Mutating a nanobody against a lasso peptide biosynthesis B2 protein

The starting design is a 121-residue nanobody modelled against the lasso peptide biosynthesis B2 protein of Brevundimonas, whose sequence here may represent a single domain. All structures and changes in binding are computational predictions, unconfirmed by measurement.

Target: MEDLLRLAAEELLHPTSAPDDRIPPPALPSARLPAPPPIRPTLRDVATFAVIWIDAVRRRPTLLELSHRYARRAGRRSDPEALAARVEVFRQLLPLAPWTGACLLQAELLLRFVNAAGLDADWVFGVRTFPFLAHCWLQNGDQCVSEAPETLTVYRPILVI

Starting nanobody: QVQLVESGGGSVQAGGSLRLSCAASGVIDSIFAMGWFRQAPGKQREFVAAIIILAGSTYYADSVKGRFTITRDNAKNTMYLQMDSLKPEDTAVYYCNALTFSPYYGSKHYWGQGTQVTVSS

This is the structural model for those sequences.
């Protein structure tokens, strides 16, 4: 099963046609954000996170709904130091949620959290070949936002939204 | 939970055409990709064609390029494989596959039961 799926993933990574309306996905990010300053969540940050989390969990989003809600956002760049600070606050808040799902939900939560501060990041989808799986992450140009560059090396980007 | 039902298989002479269908039901809004695989007697299952749902891009194995076309009808949640210029070496059981991607459980594969395609000389 996994060997067959691995071969299928390799074939998918060599396209014979592509949609004409989509922005090509970016290259895998290889850089980190700057180190954040010592920072703690404010009460406003906790409230913002809680509202975002409750809305995401209550709506029970599907992949299709997420793709429509966040379409046409690719290509924006944010100040790396501001983004690093917001990501650090998010990292401290995430464990307070009772449940945070898989990477797709966590990426939406982080994206909305940084959006609340006027920042943005590209939401990229990729596949790996062994085992064949889908994954998604956030990046700011060449900088990893949602996870370390080492965790992404096994994936190939195939879509940005 | 996604269920896949293939149809459209059958017997045809070399040079003929068939159209396979794969109807998806269940949690279809989580489907990231769909594709076709085939397994001939005594051989390993091989990739035939795929479509990435959100991107619309399509992919084909070299052995079928120019002869097979994968399409999708979003309104009916059905994927099609149009197979033209069929050759005896296309004889196989054809399987539909869906790769889902969910905020709750990540990615998962679903398979149909397969449909027989037989191409005679």

Numbering runs sequentially along each chain and follows no antibody scheme. In CDR1, Asp29 makes backbone hydrogen bonds with target Leu63 and Leu64, while Phe32 rests against target Leu63, Phe125, Ala134 and Ile158. CDR2 meets the target's Pro15–Arg22 loop and sets Leu54 beside target Leu63, Ser67 and Leu159. CDR3 lays Phe101 against the target's Ala134–Cys136 strand, and framework residues cover the target's N-terminal helix. Each step mutates the running best, initially this design, and is compared with it.

Step 1. Leu54Val + Tyr104Glu + Tyr105Phe brings a large predicted loss. The shorter Val54 keeps target Leu63 and Leu159 but loses Ser67 and the backbone hydrogen bond to Arg22. Glu104 turns tyrosine's contact with target Arg60 into a salt bridge, and Phe105 finds no stable partner. The new charge pair evidently cannot offset the other changes, and the starting design stays.

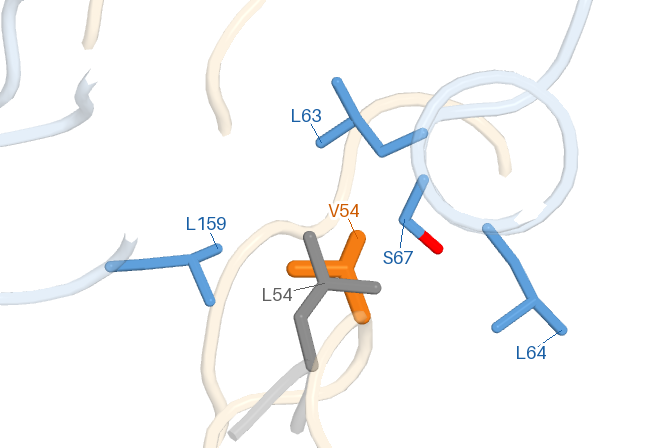
Leu54Val, with the old side chain in gray, the new one in orange, and target Leu63, Leu64, Ser67 and Leu159 in blue. The close-ups each come from a single predicted structure, whose polar contacts are dashed; the discussion ignores those that don't recur across predictions.

Step 2. Ser57Ile is predicted to boost binding and enters the running best. Serine only grazes target Ser17, Ala18 and Pro19; isoleucine is similarly light against Pro15, Ser17, Ala18 and Ile158. Nearby, binder Thr58 gains a backbone hydrogen bond with target Thr16, and binder Tyr60 replaces Lys65 against that residue. The branched side chain may help seat CDR2 along the target loop.

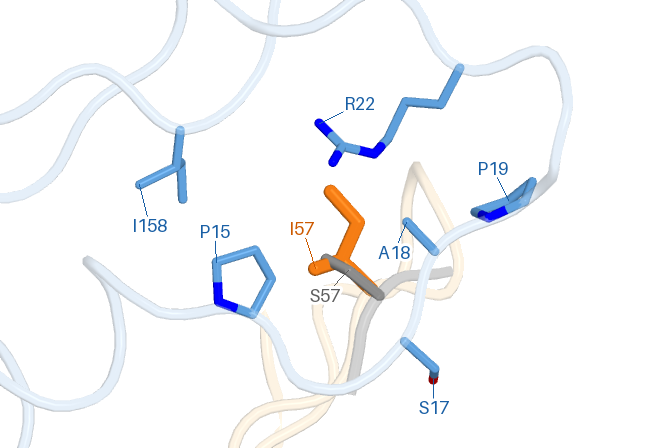
Ser57Ile beside target Pro15, Ser17, Ala18 and Ile158.

Step 3. With Phe32Tyr + Tyr105Gly + Ser107Ala, computed binding goes down sharply, and the variant cannot be placed reliably. Position 32 adds a hydroxyl in nonpolar surroundings, position 105 loses a mostly unengaged ring, and position 107 loses the hydroxyl that could bond to the backbone of target Ala134. Their effects cannot be separated, and none is kept.

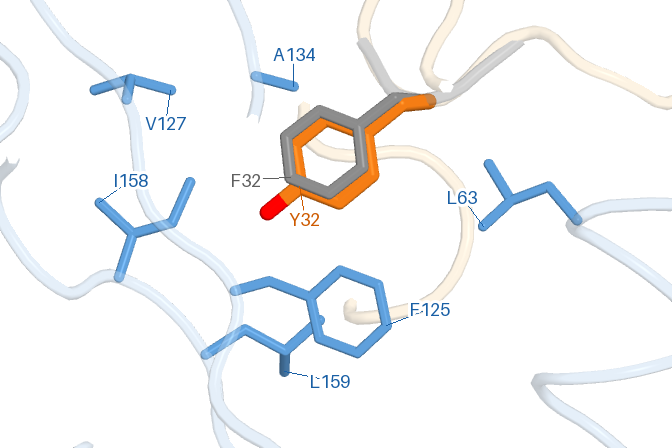
Phe32Tyr, overlaid on the earlier design's pose, near target Leu63, Phe125, Ala134 and Ile158.

Step 4. Tyr105Asp leaves computed binding essentially unchanged, so tyrosine stays. Both side chains merely brush target Ala102. Tolerance of so different a residue suggests that this CDR3 position contributes little to the interface.

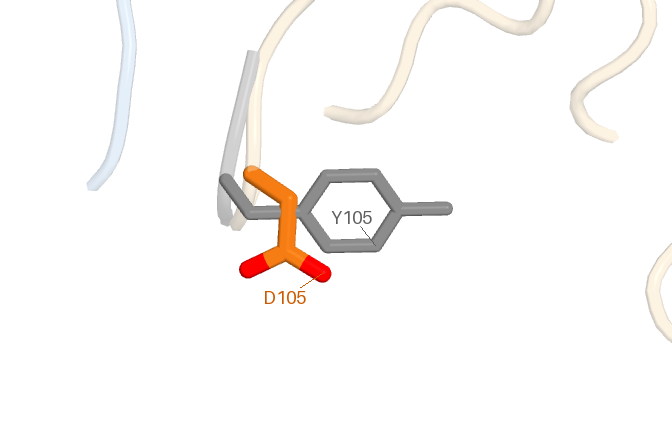
Tyr105Asp, with no target residue near enough to be drawn.

Step 5. Phe101Ser is predicted to diminish binding greatly and is discarded. The ring lies among target Leu63, Cys103, Leu104, Phe125, Ala134, His135 and Cys136, whereas the serine variant has no dependable modelled position. A small polar side chain probably leaves this largely hydrophobic pocket empty.

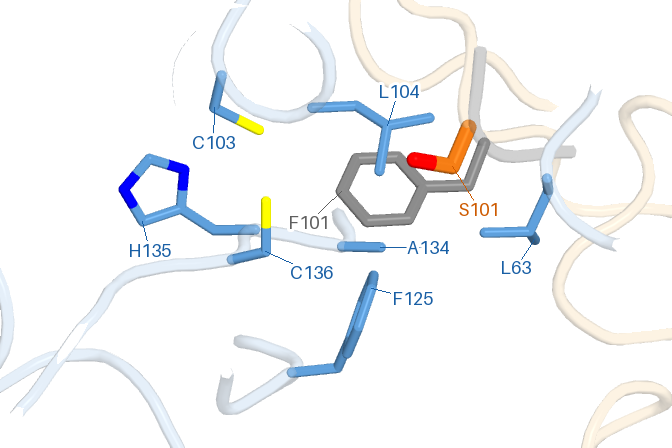
Phe101Ser among target Leu63, Leu104, Phe125, Ala134, His135 and Cys136.

Step 6. Leu54His gives a large predicted loss, and leucine remains. Histidine leaves target Leu63, Ser67 and Leu159 and touches Leu64 instead. The nanobody shifts, separating its Asp29 from target Leu64 and its Phe47 from target Glu11. A flat, polar ring seems a poor match for this aliphatic site.

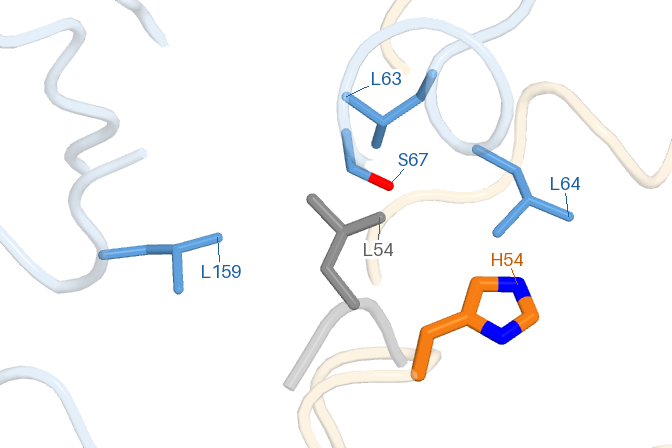
Leu54His near target Leu63, Leu64, Ser67 and Leu159.

Step 7. Computed binding goes down steeply with Leu99Val + Phe101Leu + Ser107Arg, which is set aside. Val99 retains target Phe132 and Leu133, but Leu101 no longer reaches Leu63, Cys103 or Cys136. Arg107 exchanges serine's bond to the target Ala134 backbone for hydrogen bonds with His135 and Tyr155, while binder His109 loses its bond to target Phe132. The new polar links apparently do not compensate for the disturbed fit along the strand.

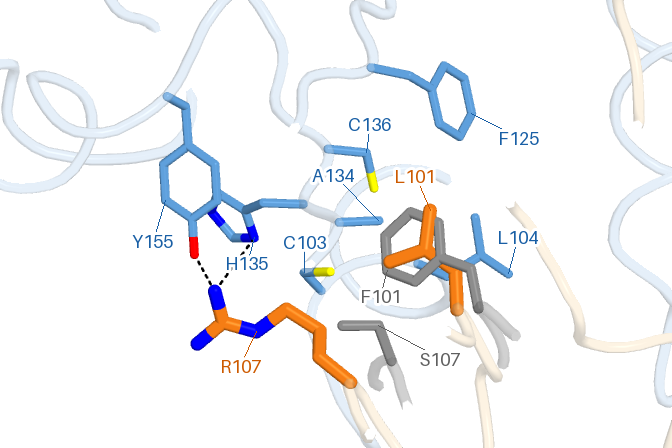
Phe101Leu and Ser107Arg near target Phe125, Ala134, His135, Cys136 and Tyr155.

Step 8. Ile53Val + Leu99Gly + Phe101Leu produces a large predicted loss and is dropped. Position 53 has no lasting target contact before or after. Gly99 gives up target Leu133 and scarcely reaches Phe132, while Leu101 holds only Leu104, Phe125 and Ala134. The nanobody moves, plausibly because two hydrophobic supports in CDR3 shrink together.

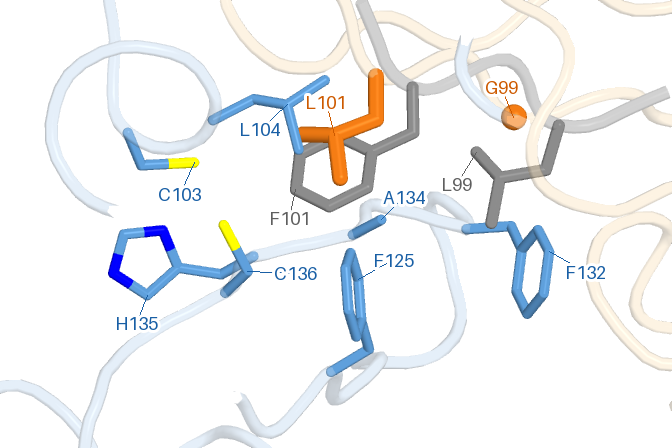
Phe101Leu and Leu99Gly beside target Leu104, Phe125, Phe132 and Ala134.

Step 9. Leu54Asn + Gly56Leu + Ser102Trp is predicted to diminish binding severely, so the running best stands. No trustworthy arrangement of the complex emerges. Asparagine brings an amide to leucine's mostly nonpolar site, and bulky residues replace small ones that skimmed target Ser17 (position 56) and Ala102 and Leu104 (position 102). Lost hydrophobic contact, crowding or both could be responsible.

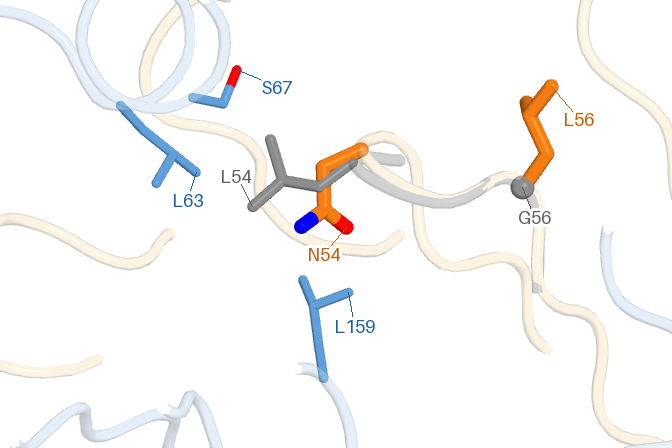
Leu54Asn and Gly56Leu, superimposed on the earlier design's pose, with target Leu63, Ser67 and Leu159.

Step 10. For Pro103Arg + Tyr104Phe + His109Asp, computed binding goes down, and the mutations are not retained. Arg103 preserves proline's contacts, adding a salt bridge to target Glu108 and hydrogen bonds to the Ala56 and Arg59 backbone. Phe104 moves from target Arg60 and Trp99 to Val57 and Leu105. Asp109 loses histidine's hydrogen bond and most of its contact with target Phe132, one possible source of the cost.

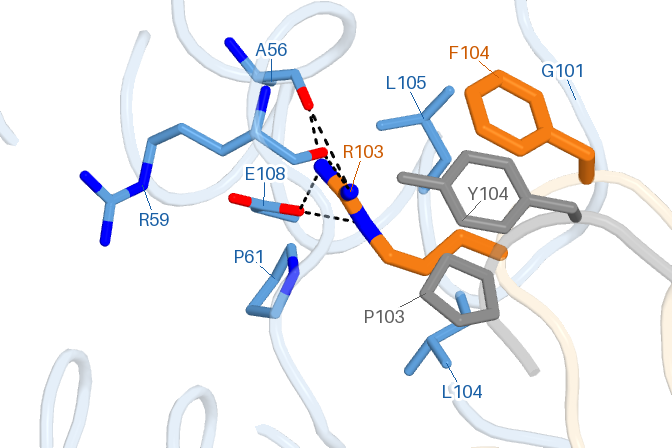
Pro103Arg and Tyr104Phe near target Ala56, Arg59, Pro61, Leu105 and Glu108.

Step 11. His109Ile makes no appreciable difference to computed binding, and histidine stays. Isoleucine still leans on target Phe132 but cannot hydrogen-bond to its backbone. That bond therefore looks dispensable when nonpolar contact remains.

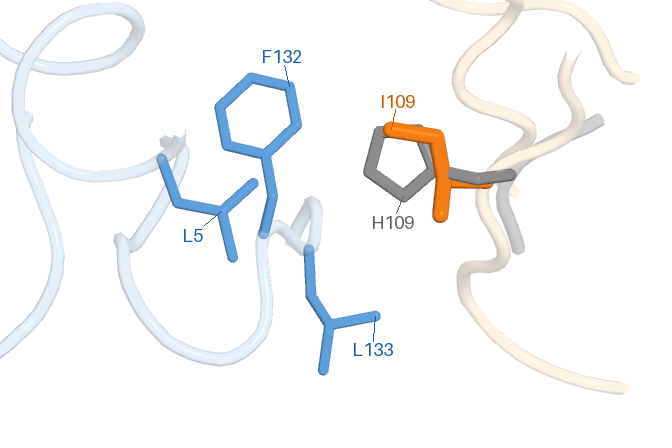
His109Ile with target Leu5, Phe132 and Leu133.

Step 12. Ser107Met yields a predicted loss and is not adopted. Methionine keeps contact with target Leu133 and Ala134 but forfeits the hydrogen bond to the Ala134 backbone. Binder Phe32 also parts from target Phe125, and binder His109 stops resting on target Phe132. This strand edge appears to suit a compact hydrogen-bonding residue.

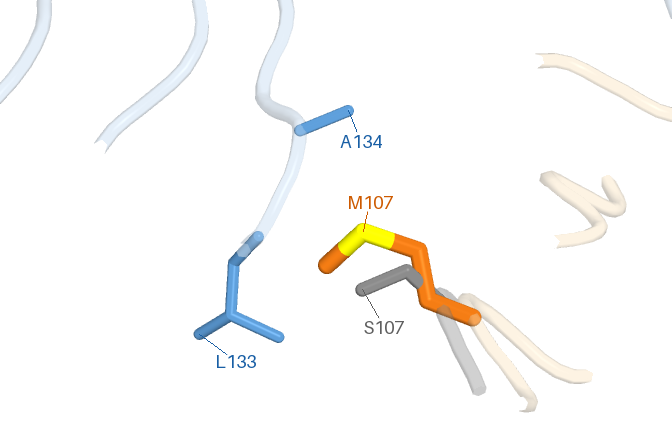
Ser107Met against target Leu133 and Ala134.

Step 13. Computed binding goes up with Phe101Met, which joins the running best. Methionine relinquishes target Leu63, Cys103 and Leu104 but holds Phe125, Ala134, His135 and Cys136, while binder Leu99 gains target Ala134 and binder Trp111 gains target Leu5. Binder Asp29 also approaches the like-charged target Glu65. Contacts alone do not explain the gain, though a long, flexible hydrophobic chain may fit the pocket more easily than a ring while reaching Cys136, which leucine and serine were not seen to do.

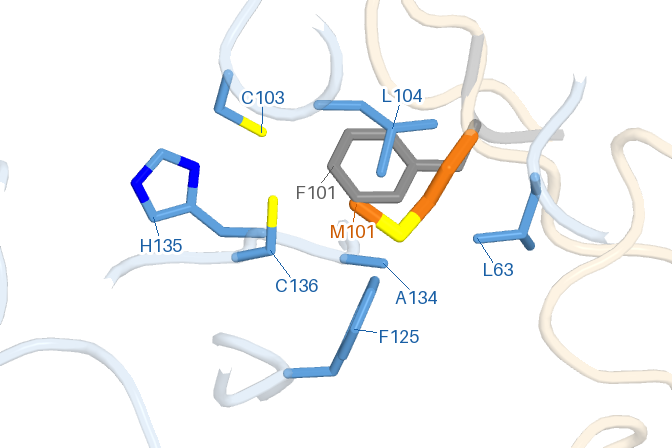
Phe101Met among target Leu104, Phe125, Ala134, His135 and Cys136.

Step 14. Pro103Tyr is predicted to diminish binding, leaving proline in place. Tyrosine keeps the backbone bond with target Ala102 and contact with Leu104 and Leu105, and adds Arg60, Pro61 and a hydrogen bond to Glu108. However, binder Asp29 detaches from target Leu64. The large ring may win local contacts at the expense of the fit elsewhere.

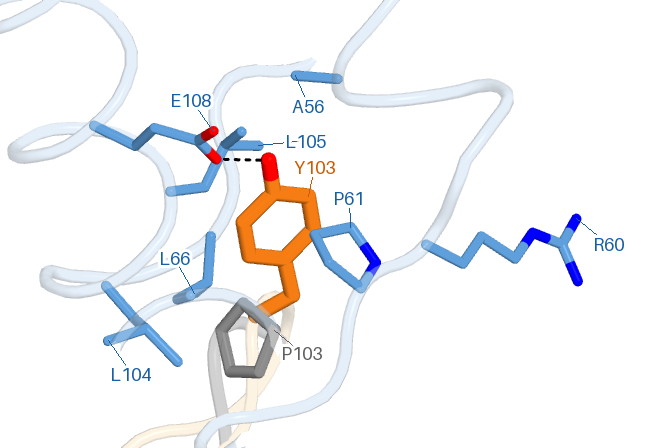
Pro103Tyr near target Arg60, Pro61, Leu104, Leu105 and Glu108.

Step 15. Ala33Met + Thr58Asn + Pro103Ile gives a predicted gain, and all three mutations are carried forward. Met33 reaches target Leu12, where alanine had no stable contact. Asn58 replaces threonine's hydrogen bond to target Ser17 with backbone bonds to Thr16 and Ser17. Ile103 keeps proline's contacts and extends to target Arg60, Pro61 and Trp99. Added nonpolar contact and backbone pairing may both help, but no single mutation can be credited.

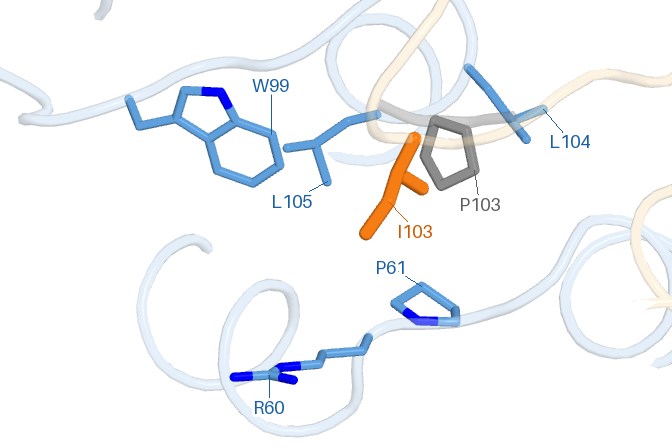
Pro103Ile with target Arg60, Pro61, Trp99, Leu104 and Leu105.

Step 16. Computed binding holds about level with Tyr104Phe, so tyrosine is retained. Phenylalanine stays against target Trp99 and adds Arg60, while binder Asp29 loses its backbone bond with target Leu63. The hydroxyl seems to matter little here.

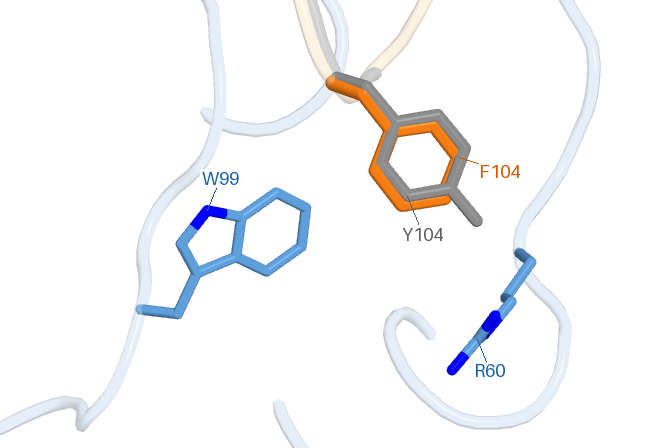
Tyr104Phe beside target Arg60 and Trp99.

Step 17. Ile31Thr + Leu54Gly + Ser107Thr results in a large predicted loss and is rejected. The variant's placement is too uncertain to assign contacts. Ile31 had only skirted target Leu63, but glycine removes the side chain that met Leu63, Ser67 and Leu159, and threonine adds a methyl beside target Ala134. Losing Leu54 is a plausible cause given step 6, though it is not isolated here.

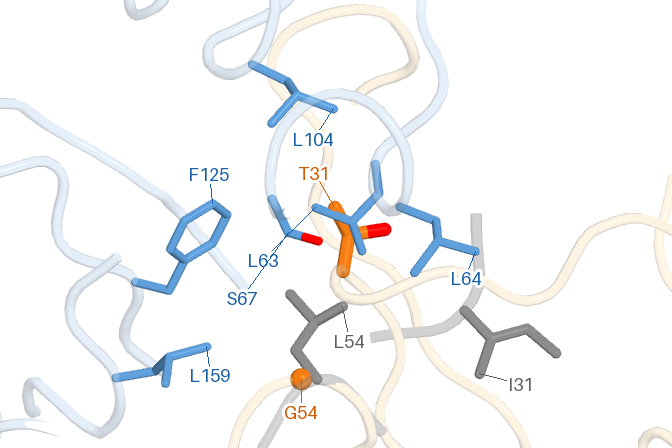
Leu54Gly and Ile31Thr, laid over the earlier design's pose, near target Leu63, Ser67, Phe125 and Leu159.

Step 18. Met33Ala + Ile57Ser + Ile103Pro, which restores three starting residues, makes computed binding go down, and the running best is unchanged. Ala33 loses target Leu12, Ser57 loses Ala18, and Pro103 withdraws from Arg60, Pro61 and Trp99. This supports the three hydrophobic side chains as a group without apportioning their value.

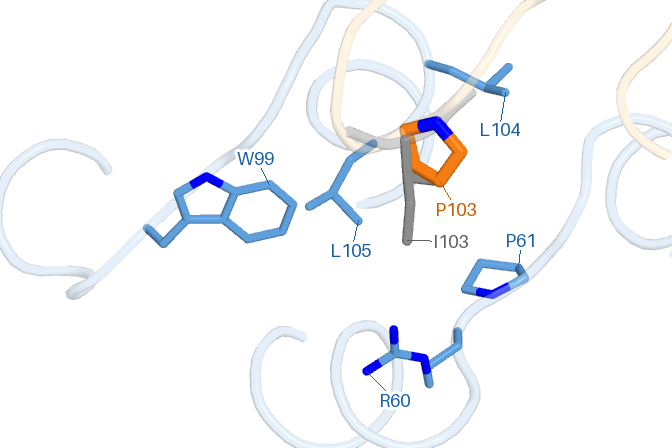
Ile103Pro near target Arg60, Pro61, Trp99, Leu104 and Leu105.

The best design overall comes from step 15 and carries Ala33Met + Ser57Ile + Thr58Asn + Phe101Met + Pro103Ile. It is predicted to bind far better than the start, with a confidently modelled interface.

Final nanobody: QVQLVESGGGSVQAGGSLRLSCAASGVIDSIFMMGWFRQAPGKQREFVAAIIILAGINYYADSVKGRFTITRDNAKNTMYLQMDSLKPEDTAVYYCNALTMSIYYGSKHYWGQGTQVTVSS

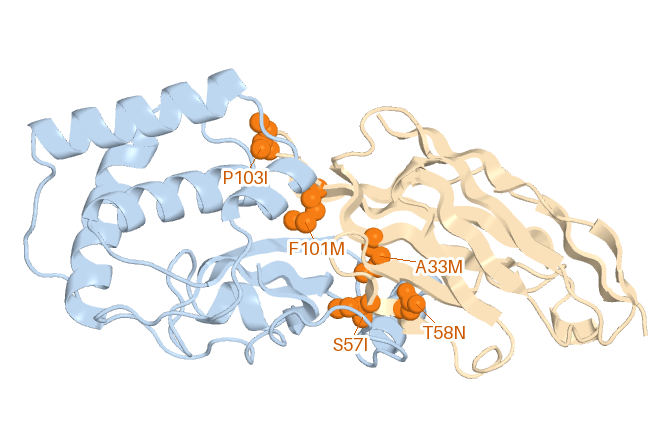
The final complex, with the target in pale blue, the binder in pale orange and side chains that differ from the start as orange spheres.

Against this target, the predictions favor well-fitted hydrophobic side chains supported by hydrogen bonds to the target's backbone. Binder position 101 needs to fill the pocket by target Phe125 and Ala134–Cys136, with methionine preferred over phenylalanine. Position 54 favors leucine against target Leu63 and Leu159, and position 107 favors serine bonded to the target Ala134 backbone. Isoleucine at 57 helps along the target's Pro15–Ala18 loop, while Met33, Asn58 and Ile103 are favored as a set. Binder Asp29, Phe32 and Leu99 also carry the interface, though none was tested alone. There is latitude elsewhere: position 104 accepts tyrosine or phenylalanine, 105 tyrosine or aspartate, and 109 histidine or isoleucine.

The predictions argue against a small polar residue at 101, histidine at 54, methionine at 107 and tyrosine at 103. Every variant that replaced Leu54 or Ser107 fared worse, although most carried other mutations. An added salt bridge or side-chain hydrogen bond is not in itself a sign of better predicted binding, especially when established contacts loosen elsewhere.